The target is the cAMP-binding domain of CRP or a regulatory subunit of cAMP-dependent protein kinases, from Nitrosomonadales.

Target sequence: MLPSHSPKQNRILAALPLEDYGRLFPYLELTSMPLGQTIYEPDSSITHVYFPTTSTVVPLYGVENGSSVQLSIIGNEGLTGISSLLGGDSTPSGVVVQCAGSGYRVKVNTLKKEFDSGGKLQHLVLRFTQALMTQTAQNAVCNRHHNIEQQLCRFLLMSQDRLSSDEMQMTHEQIAIMLGVRRESVTQAALKLQMIGAIQYSRGHITVVDREELENTVCECYTVVNNEYDRLLWNEPASDPAGNPAKPETSEELWPVT

Starting nanobody (VHH) sequence: QVQLVETGGGLVQAGGSLRLSCAASGSTFNIAAMGWFRQAPGKEREFVATISSRSGITYYADSVKGRFTISRDNGKNMVYLQMHSLKPEDTAIYYCAAGSRNPSTGRLSIDYWGQGTQVTVSS

The two are predicted to dock like this:
């Protein structure tokens, strides 16, 4: 039987040295994260930090008229509840489950002890925080300047990158809330992507069937954000004097010069 | 400029078959997919089937899945809709459509529509 649940399905937890991981492991609690579950209510005390594994979560920023906006997505590459580590006991945003799945949670006091020790966990969390700030800013730019099918491609690619499956449990209404557009606009954009063979939509489920078509359609915002995560978290310099890690194959640039 | 011309519509009895054809002409180099939509009287235009240009991936509306088959000529200038087990609710004007990708930006749009061909299924 394949193990269905492991904290190391979260990339922050997987990047910890064995000793650091071992100190946290007894306190990590597997939790189910169903679609639409509220992880944090706005302005409430944060008691647990969550590390998604097969789920995604989104911070929601509400306005007085009852609508909300989300500008970032957090999945297995990160964690939520970071304000509790950085000095705040609460935050004005709520956090909800966008794509159903599982994750691990840990009490703030336990994680903060490990974070305050200044080791690898602190390094990873702070670099993730910087990357998340870039994602948030870039998505705000994208939502203002790019068309719906470009925004949808960005959303699907980012979601796919954070999930281990090509299938995502989401409705067009939920995507519309996340992009700040009408459901009908998402439906029309999804049909265009289906028409070119990029996705297949069945009620409540979107499957990416040709990722290259999404990559051909998306705006530059996906790459800017993806490169920032790689730069800060995953592309370690290959300057170990004891070893010579293999370099990736070079690829030529085809983008027009500005 | 892409021009789409449908042929093959007509009157058929319930349970019967028809084959629609769509010929694309003009500047077809940016066409990413071709497909079929239909519009019944008093209803909005609805998706029927599509086939992608790059990989030949097909997709069908639930209402026609298993009864309709979309296919293409190797040259990608002809698209066909084979319709079997036709029902009276399949009665509609059938439109060929093409989606294009802007070569500079990657932007996708469904820009091209044929004039439509009438399919009438009598009981």
């Amino acid at each position: 039987m394949l193990p269905s649940h492991s904290p190391k399905q979260n990339r922050i937890l997987a990047a910890l040295p064995l000793e650091d991981y071992g100190r946290l492991f007894p306190y990590l609690e597997l939790t189910s994260m169903p679609l639409g579950q509220t992880i944090y209510e706005p302005d409430s005390s944060i008691t647990h930090v969550y590390f998604p594994t097969t789920s995604t979560v989104v911070p929601l920023y509400g306005v007085e008229n009852g609508s909300s906006v989300q500008l970032s997505i957090i999945g297995n590459e990160g964690l939520t509840g970071i304000s509790s580590l950085l000095g705040g006991d609460s935050t004005p945003s709520g956090v909800v489950v966008q794509c159903a799945g599982s994750g691990y949670r840990v009490k703030v006091n336990t994680l903060k002890k490990e974070f305050d020790s200044g080791g690898k966990l602190q390094h990873l969390v702070l670099r993730f925080t910087q990357a998340l700030m870039t994602q948030t800013a870039q998505n705000a730019v994208c939502n203002r300047h790019h068309n719906i099918e470009q925004q949808l491609c960005r959303f699907l690619l980012m979601s796919q990158d954070r999930l281990s499956s090509d299938e995502m449990q989401m409705t067009h209404e939920q995507i519309a809330i996340m992009l700040g557009v009408r459901r009908e606009s998402v439906t029309q954009a999804a049909l265009k992507l289906q028409m070119i063979g990029a996705i297949q939509y069945s009620r409540g489920h979107i499957t990416v069937v040709d990722r290259e078509e999404l990559e051909n359609t998306v705006c530059e915002c996906y790459t800017v954000v993806n490169n920032e995560y790689d730069r800060l978290l995953w592309n370690e310099p290959a300057s170990d004097p004891a070893g010579n890690p293999a370099k990736p194959e070079t690829s030529e640039e085809l983008w027009p010069v500005t | 400029q892409v021009q789409l011309v449908e042929t093959g519509g007509g009157l058929v009895q319930a349970g019967g078959s028809l084959r629609l054809s769509c010929a694309a002409s003009g500047s077809t180099f940016n066409i990413a997919a071709m497909g079929w939509f239909r519009q019944a009287p008093g209803k909005e235009r609805e998706f029927v089937a599509t086939i992608s240009s790059r990989s030949g991936i097909t997709y069908y509306a639930d209402s026609v899945k298993g009864r309709f088959t979309i296919s293409r000529d190797n040259g990608k200038n002809m698209v066909y809709l084979q319709m079997h087990s036709l029902k009276p609710e399949d009665t509609a004007i059938y439109y060929c459509a093409a989606g294009s990708r802007n070569p500079s930006t990657g932007r996708l749009s469904i820009d091209y529509w044929g004039q439509g061909t009438q399919v009438t299924v009598s009981s």

All structures and binding outcomes here are computed predictions, with no experimental measurements behind them.

On a first pass, S109→G seems to help predicted binding relative to the template, the best design so far and initially the starting nanobody. This CDR3 position makes no steady target contact as serine or glycine, so contacts do not explain the gain. Glycine may let the loop adopt a more suitable backbone shape. The mutant becomes the template.

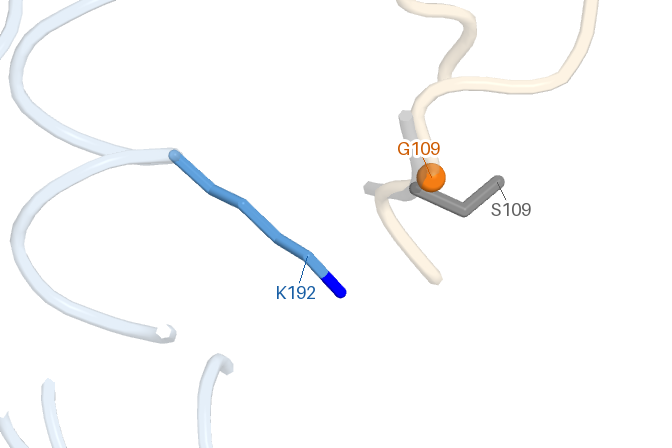
S109→G is shown with target K192, with the old side chain gray, the new one orange and target residues blue, as in all close-ups. Throughout, dashed lines are the polar contacts of just the one model drawn; a bond that most other predictions lack is treated as absent in the text.

The S52→P + T105→I mutant is predicted to perform far worse than the template. Before the edits, S52 in CDR2 rests against target I196, and the backbone of T105 in CDR3 hydrogen-bonds to target Q150. The mutant cannot be placed reliably on the target. Proline may distort CDR2, but its effect cannot be separated from that of the isoleucine. Both edits are dropped.

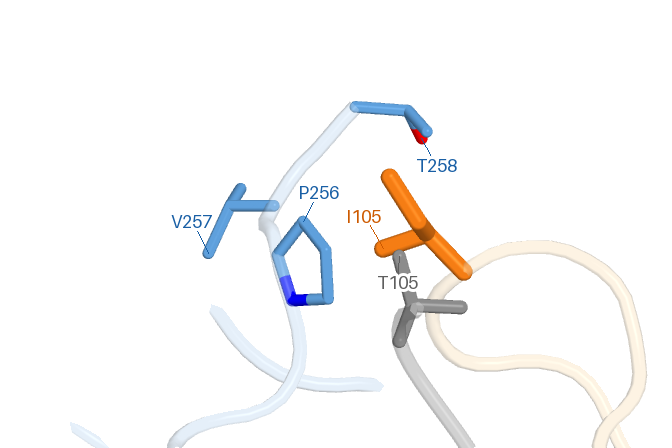
T105→I is shown with target P256, V257 and T258.

For R54→V + G106→E, binding is expected to be much weaker than the template's. R54 in CDR2 forms salt bridges with target D210, E212 and E213, while G106 in CDR3 grazes target N216 and T217. No dependable pose emerges for the mutant. Removing a positive charge and adding a negative one near this acidic patch plausibly spoils the charge match, and the template stands.

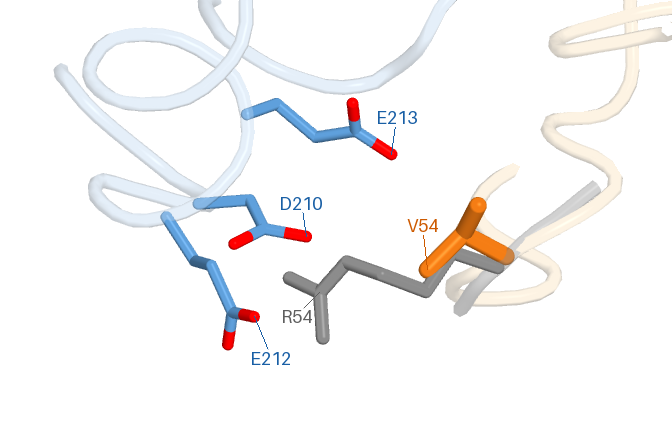
R54→V is overlaid on the template's pose beside target D210, E212 and E213.

With R101→Y, the computed call is sharply weakened binding. R101 in CDR3 forms a salt bridge with target E213, lies against target N216 and hydrogen-bonds to target T217. Tyrosine cannot supply the salt bridge, and the mutant has no well-defined binding mode. This template appears to depend on the arginine, and the edit is set aside.

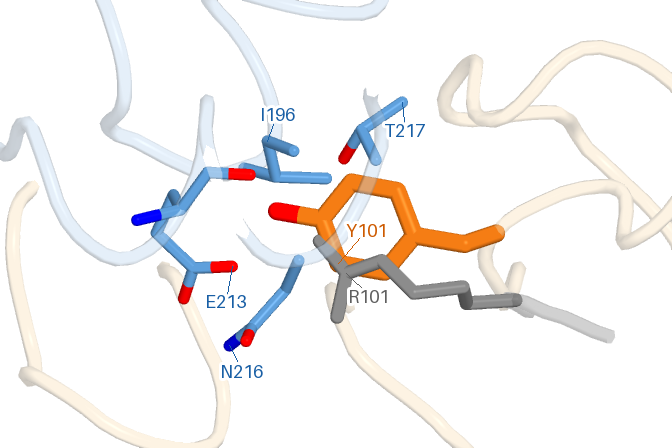
R101→Y is overlaid on the template's pose near target I196, E213, N216 and T217.

The takeaway for S52→T + I57→V + Y59→K is that predicted binding deteriorates greatly. In the template, these CDR2 residues meet target I196, G197 and Q194, respectively, with Y59 also forming a hydrogen bond. The mutant's placement is uncertain. Adding a branch at 52, shortening 57 and removing the ring at 59 may together upset the loop's fit, and none is kept.

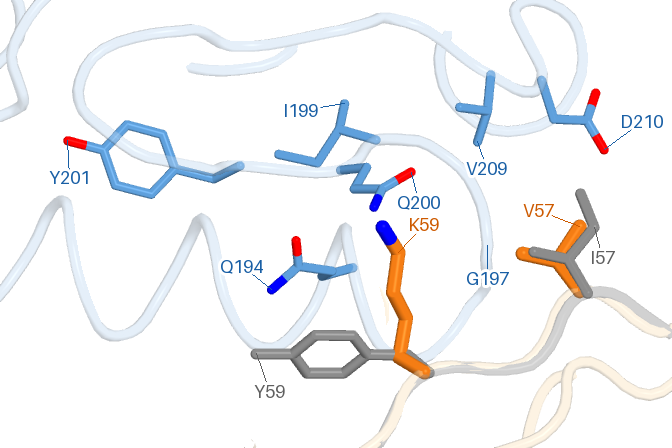
Y59→K and I57→V are overlaid on the template's pose near target Q194, G197, Q200 and V209.

At a glance, T50→F + I57→S + R101→D seems to hurt modelled binding severely. T50 in CDR2 contacts target M195 and hydrogen-bonds to its backbone, I57 covers target G197, and R101 pairs with target E213. The mutant yields no trustworthy complex and is discarded. Any of the edits could contribute: phenylalanine lacks the hydroxyl, serine offers less packing surface, and aspartate brings like charges together.

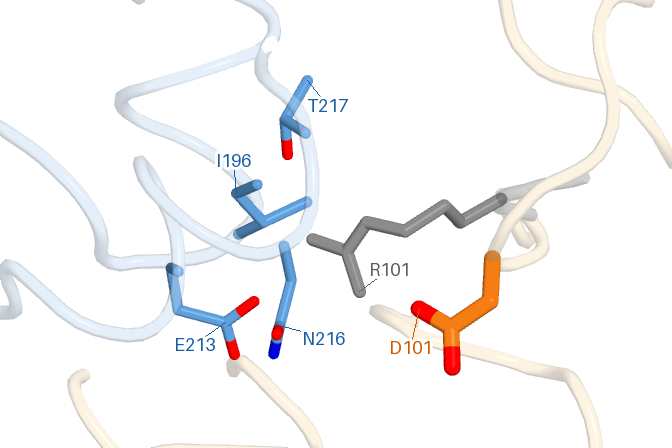
R101→D is overlaid on the template's pose near target I196, E213, N216 and T217.

Against the target, A33→R + Y59→R is predicted to fare far worse than the template. A33 in CDR1 sits against target I196, and Y59 both touches and hydrogen-bonds to target Q194. Without a reliable pose, the new contacts are unknown. A long, charged side chain probably suits the alanine's nonpolar site poorly, though losing the tyrosine may also matter. Neither edit is retained.

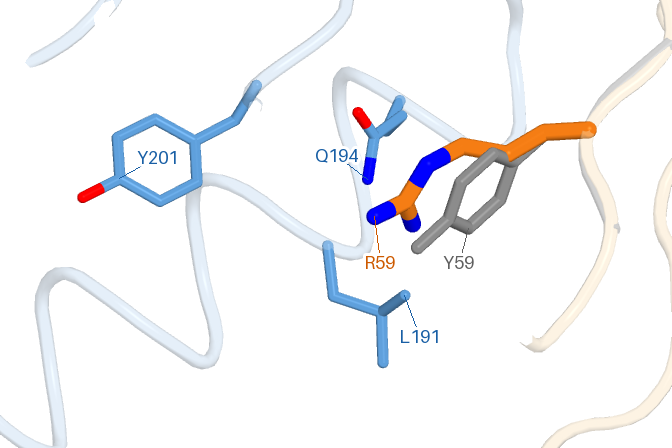
Y59→R is overlaid on the template's pose near target L191, Q194 and Y201.

For the CDR3 mutant G99→V + N102→D + P103→R, we expect stronger binding than the template's. G99 has no lasting target contact, whereas V99 packs against target M195 and I196. Binder L108 also gains contact with target E149. Positions 102 and 103 make no steady contact before or after. Added hydrophobic packing is a plausible explanation, although no mutant isolates the valine's share of the gain. All three edits enter the template.

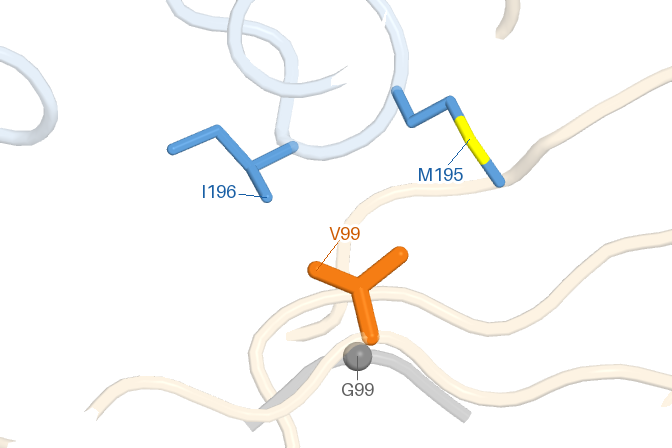
G99→V is shown with target M195 and I196.

For R54→K + R101→K + G106→E, the computed call is weakened binding. K54 keeps the salt bridges to target D210 and E212 but not E213. K101 loses the arginine's contacts with target E213, N216 and T217, and E106 loses the glycine's faint ones. The pose shifts, giving binder Y59 a hydrogen bond to the target I199 backbone while binder T50 and S55 lose theirs. Positive charge alone may not replace arginine's reach and hydrogen bonding, though E106 confounds the comparison. The template is unchanged.

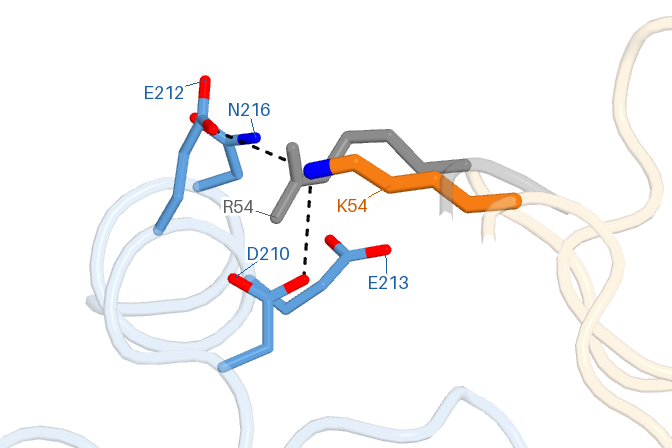
R54→K is shown with target D210, E212, E213 and N216.

The upshot of R101→Y + I110→L is that predicted binding improves. Y101 gives up the salt bridge to target E213 and only brushes target N216 and T217. Further along CDR3, L110 keeps the isoleucine's contact with target M195 and adds target K192. Binder Y59 reaches target Q200, and a backbone hydrogen bond from binder G106 to target N147 replaces that from binder T105 to target Q150. Since R101→Y alone fares badly in the earlier template, packing from L110, V99 or both may make the arginine dispensable. Both edits are carried forward.

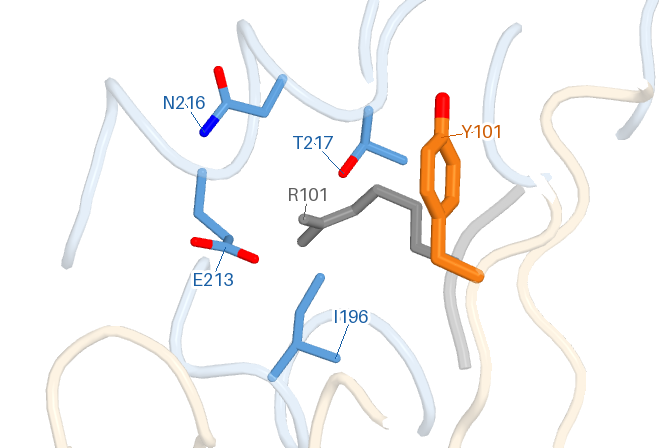
R101→Y is shown with target I196, E213, N216 and T217.

On first inspection, G35→T + R54→N appears to hurt predicted binding greatly. T35 in CDR1 presses on target M195, which glycine only skims. N54, however, offers just a hydrogen bond to target E213 in place of the salt bridges across the acidic patch, and binder S55 loses its hydrogen bond to target D210. Lost charge pairing likely outweighs any added packing, and the mutant is dropped.

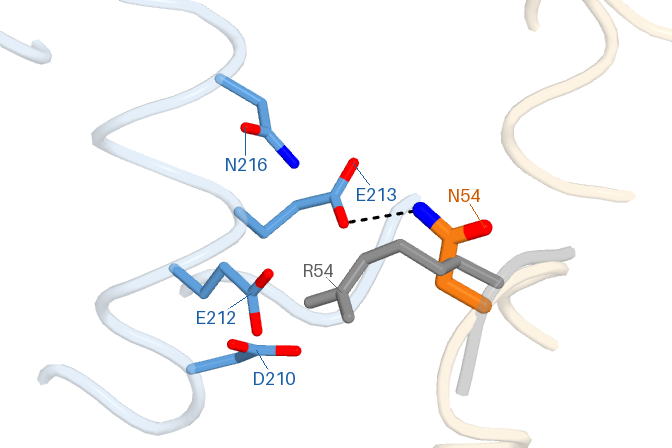
R54→N is shown with target D210, E212, E213 and N216.

The V99→F mutant is modelled to perform worse than the template. Phenylalanine retains the valine's contacts with target M195 and I196 and extends to target K192. Around it, binder A33 and F37 lose contact with target M195, while binder F47 and Y59 gain it. The larger ring seems to rearrange packing that already fits well, so valine stays.

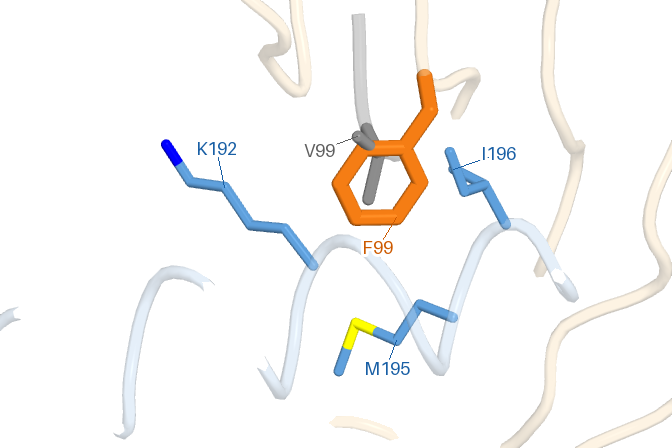
V99→F is shown with target K192, M195 and I196.

With S52→Y + R54→N, binding is expected to be far weaker than the template's. S52 lies against target I196 and R54 engages the acidic patch, but the mutant settles into no credible pose. Tyrosine may be too bulky for the serine's site, and asparagine again removes the charge at 54. Neither edit goes forward.

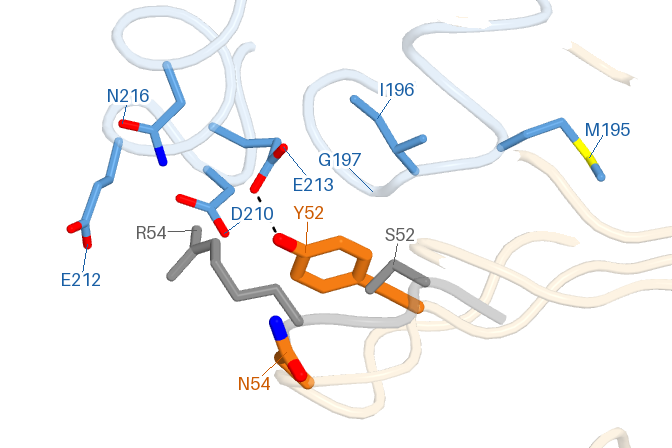
S52→Y and R54→N are shown with target residues including I196, D210, E212 and E213.

The computed call on S52→T + R54→H + R107→K is greatly weakened binding. T52 preserves the contact with target I196, but H54 keeps none of the arginine's salt bridges. In CDR3, R107 scarcely reaches target N147, whereas K107 contacts target T217 and hydrogen-bonds to the backbone of target N216 and V218. The pose shifts, and binder S55 and I57 lose contacts. A shorter, mostly neutral histidine probably cannot hold CDR2 at the acidic patch. The template stands.

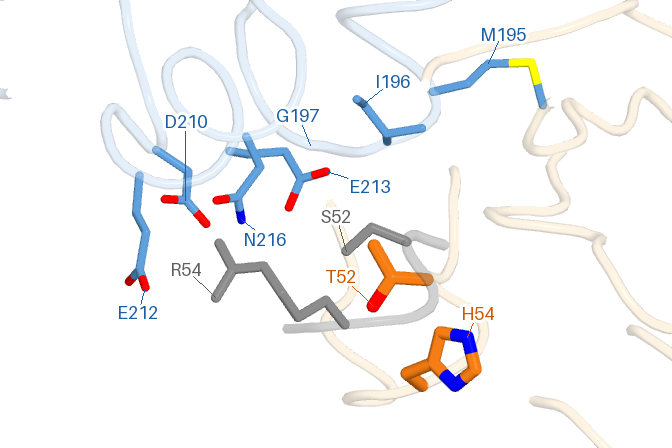
R54→H and S52→T are shown with target residues including I196, D210, E212 and E213.

For L108→Y, the finding is that predicted binding deteriorates steeply. Like the leucine, this CDR3 tyrosine contacts target E149, K192, I196 and T217 and keeps the backbone hydrogen bond to target K192. It even adds a hydrogen bond to target T217, and binder Y59 gains one to the target Y201 backbone, although binder S55 loses its bond to target D210. These contacts do not account for so large a drop. The site may simply suit a smaller aliphatic group, and leucine is retained.

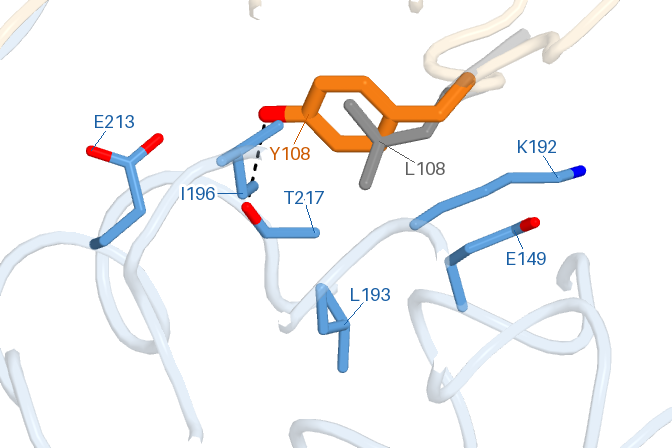
L108→Y is shown with target residues including E149, K192, I196 and T217.

In brief, V99→L + Y101→R + D102→N seems to hurt predicted binding. L99 keeps contact with target M195 but trades target I196 for K192. R101 regains its interactions with target E213, N216 and T217, and position 102 still has no steady partner. Binder I57, Y59 and G106 lose contacts with target V209, Q200 and N147, respectively, while hydrogen bonds to target Q194 and Q150 return. Poorer coverage of target I196 may contribute, but the edits are not separated here. All are dropped.

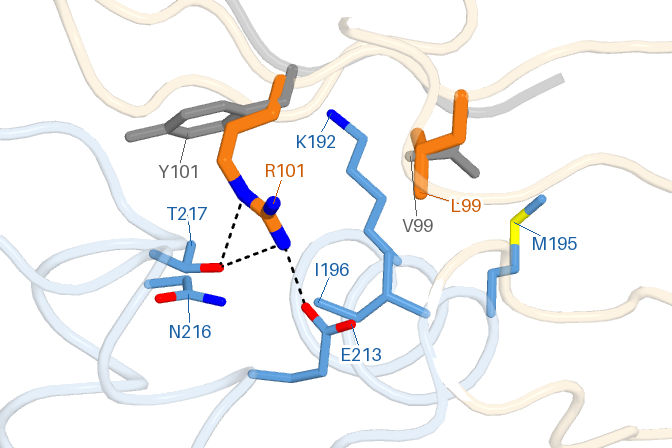
V99→L and Y101→R are shown with target K192, M195, I196, E213, N216 and T217.

Against the target, G35→T + G106→P + G109→V is predicted to perform much worse than the template. T35 again makes fuller contact with target M195. P106 loses the glycine's backbone hydrogen bond to target N147 and makes only glancing contacts, and V109 loses a faint touch on target K192. Replacing these glycines may restrict the shape of CDR3, and T35, present in another poor mutant, may also cause crowding. The template is kept.

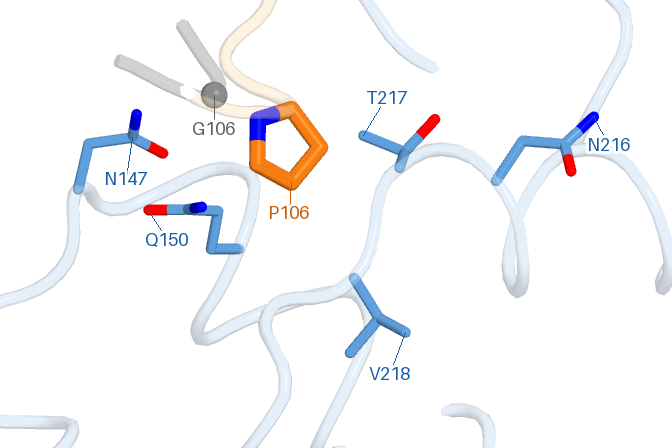
G106→P is shown with target N147, Q150, N216, T217 and V218.

The best design overall carries G99→V + R101→Y + N102→D + P103→R + S109→G + I110→L. It is predicted to bind far better than the starting nanobody, and its interface is modelled with confidence.

Final sequence: QVQLVETGGGLVQAGGSLRLSCAASGSTFNIAAMGWFRQAPGKEREFVATISSRSGITYYADSVKGRFTISRDNGKNMVYLQMHSLKPEDTAIYYCAAVSYDRSTGRLGLDYWGQGTQVTVSS

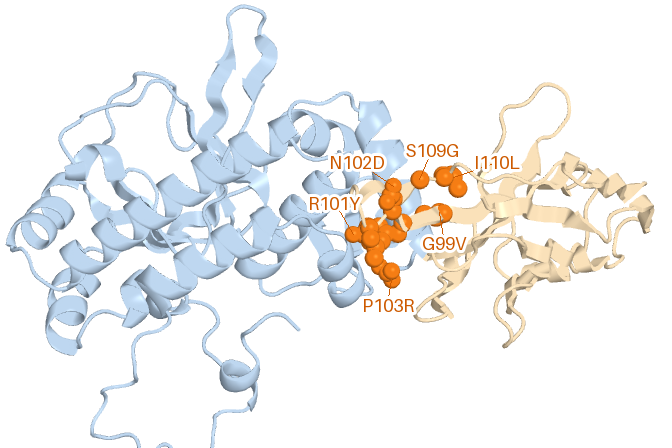
The final complex is shown with the target pale blue, the binder pale orange and side chains that differ from the start as orange spheres.

The predictions favor a binder that surrounds the helical target residues M195 and I196 with closely fitting, largely nonpolar side chains. Small A33, T50 and S52 lie against this patch, with T50 hydrogen-bonding to its backbone, while framework F37 and F47 cover neighboring target L191. CDR3 contributes aliphatic V99, L108 and L110, with the leucines also reaching target K192. At the acidic patch of target D210, E212 and E213, the favored partner is R54, supported by S55. Every mutant replacing that arginine has weaker predicted binding, though each also carries other edits. Binder I57 and Y59 extend the packing to target G197, V209, Q194 and Q200, and glycine is favored at binder 109 and probably 106.

The clearest changes to avoid are aromatic rings at binder 99 and 108, which lower predicted binding even as they add contacts. Combined edits also argue, less directly, against bulk or charge at binder 33, a ring at 50, larger residues or proline at 52, and basic residues at 59. The predictions support giving up the charge of binder R101 only in a design with fuller CDR3 packing around target K192, M195 and I196.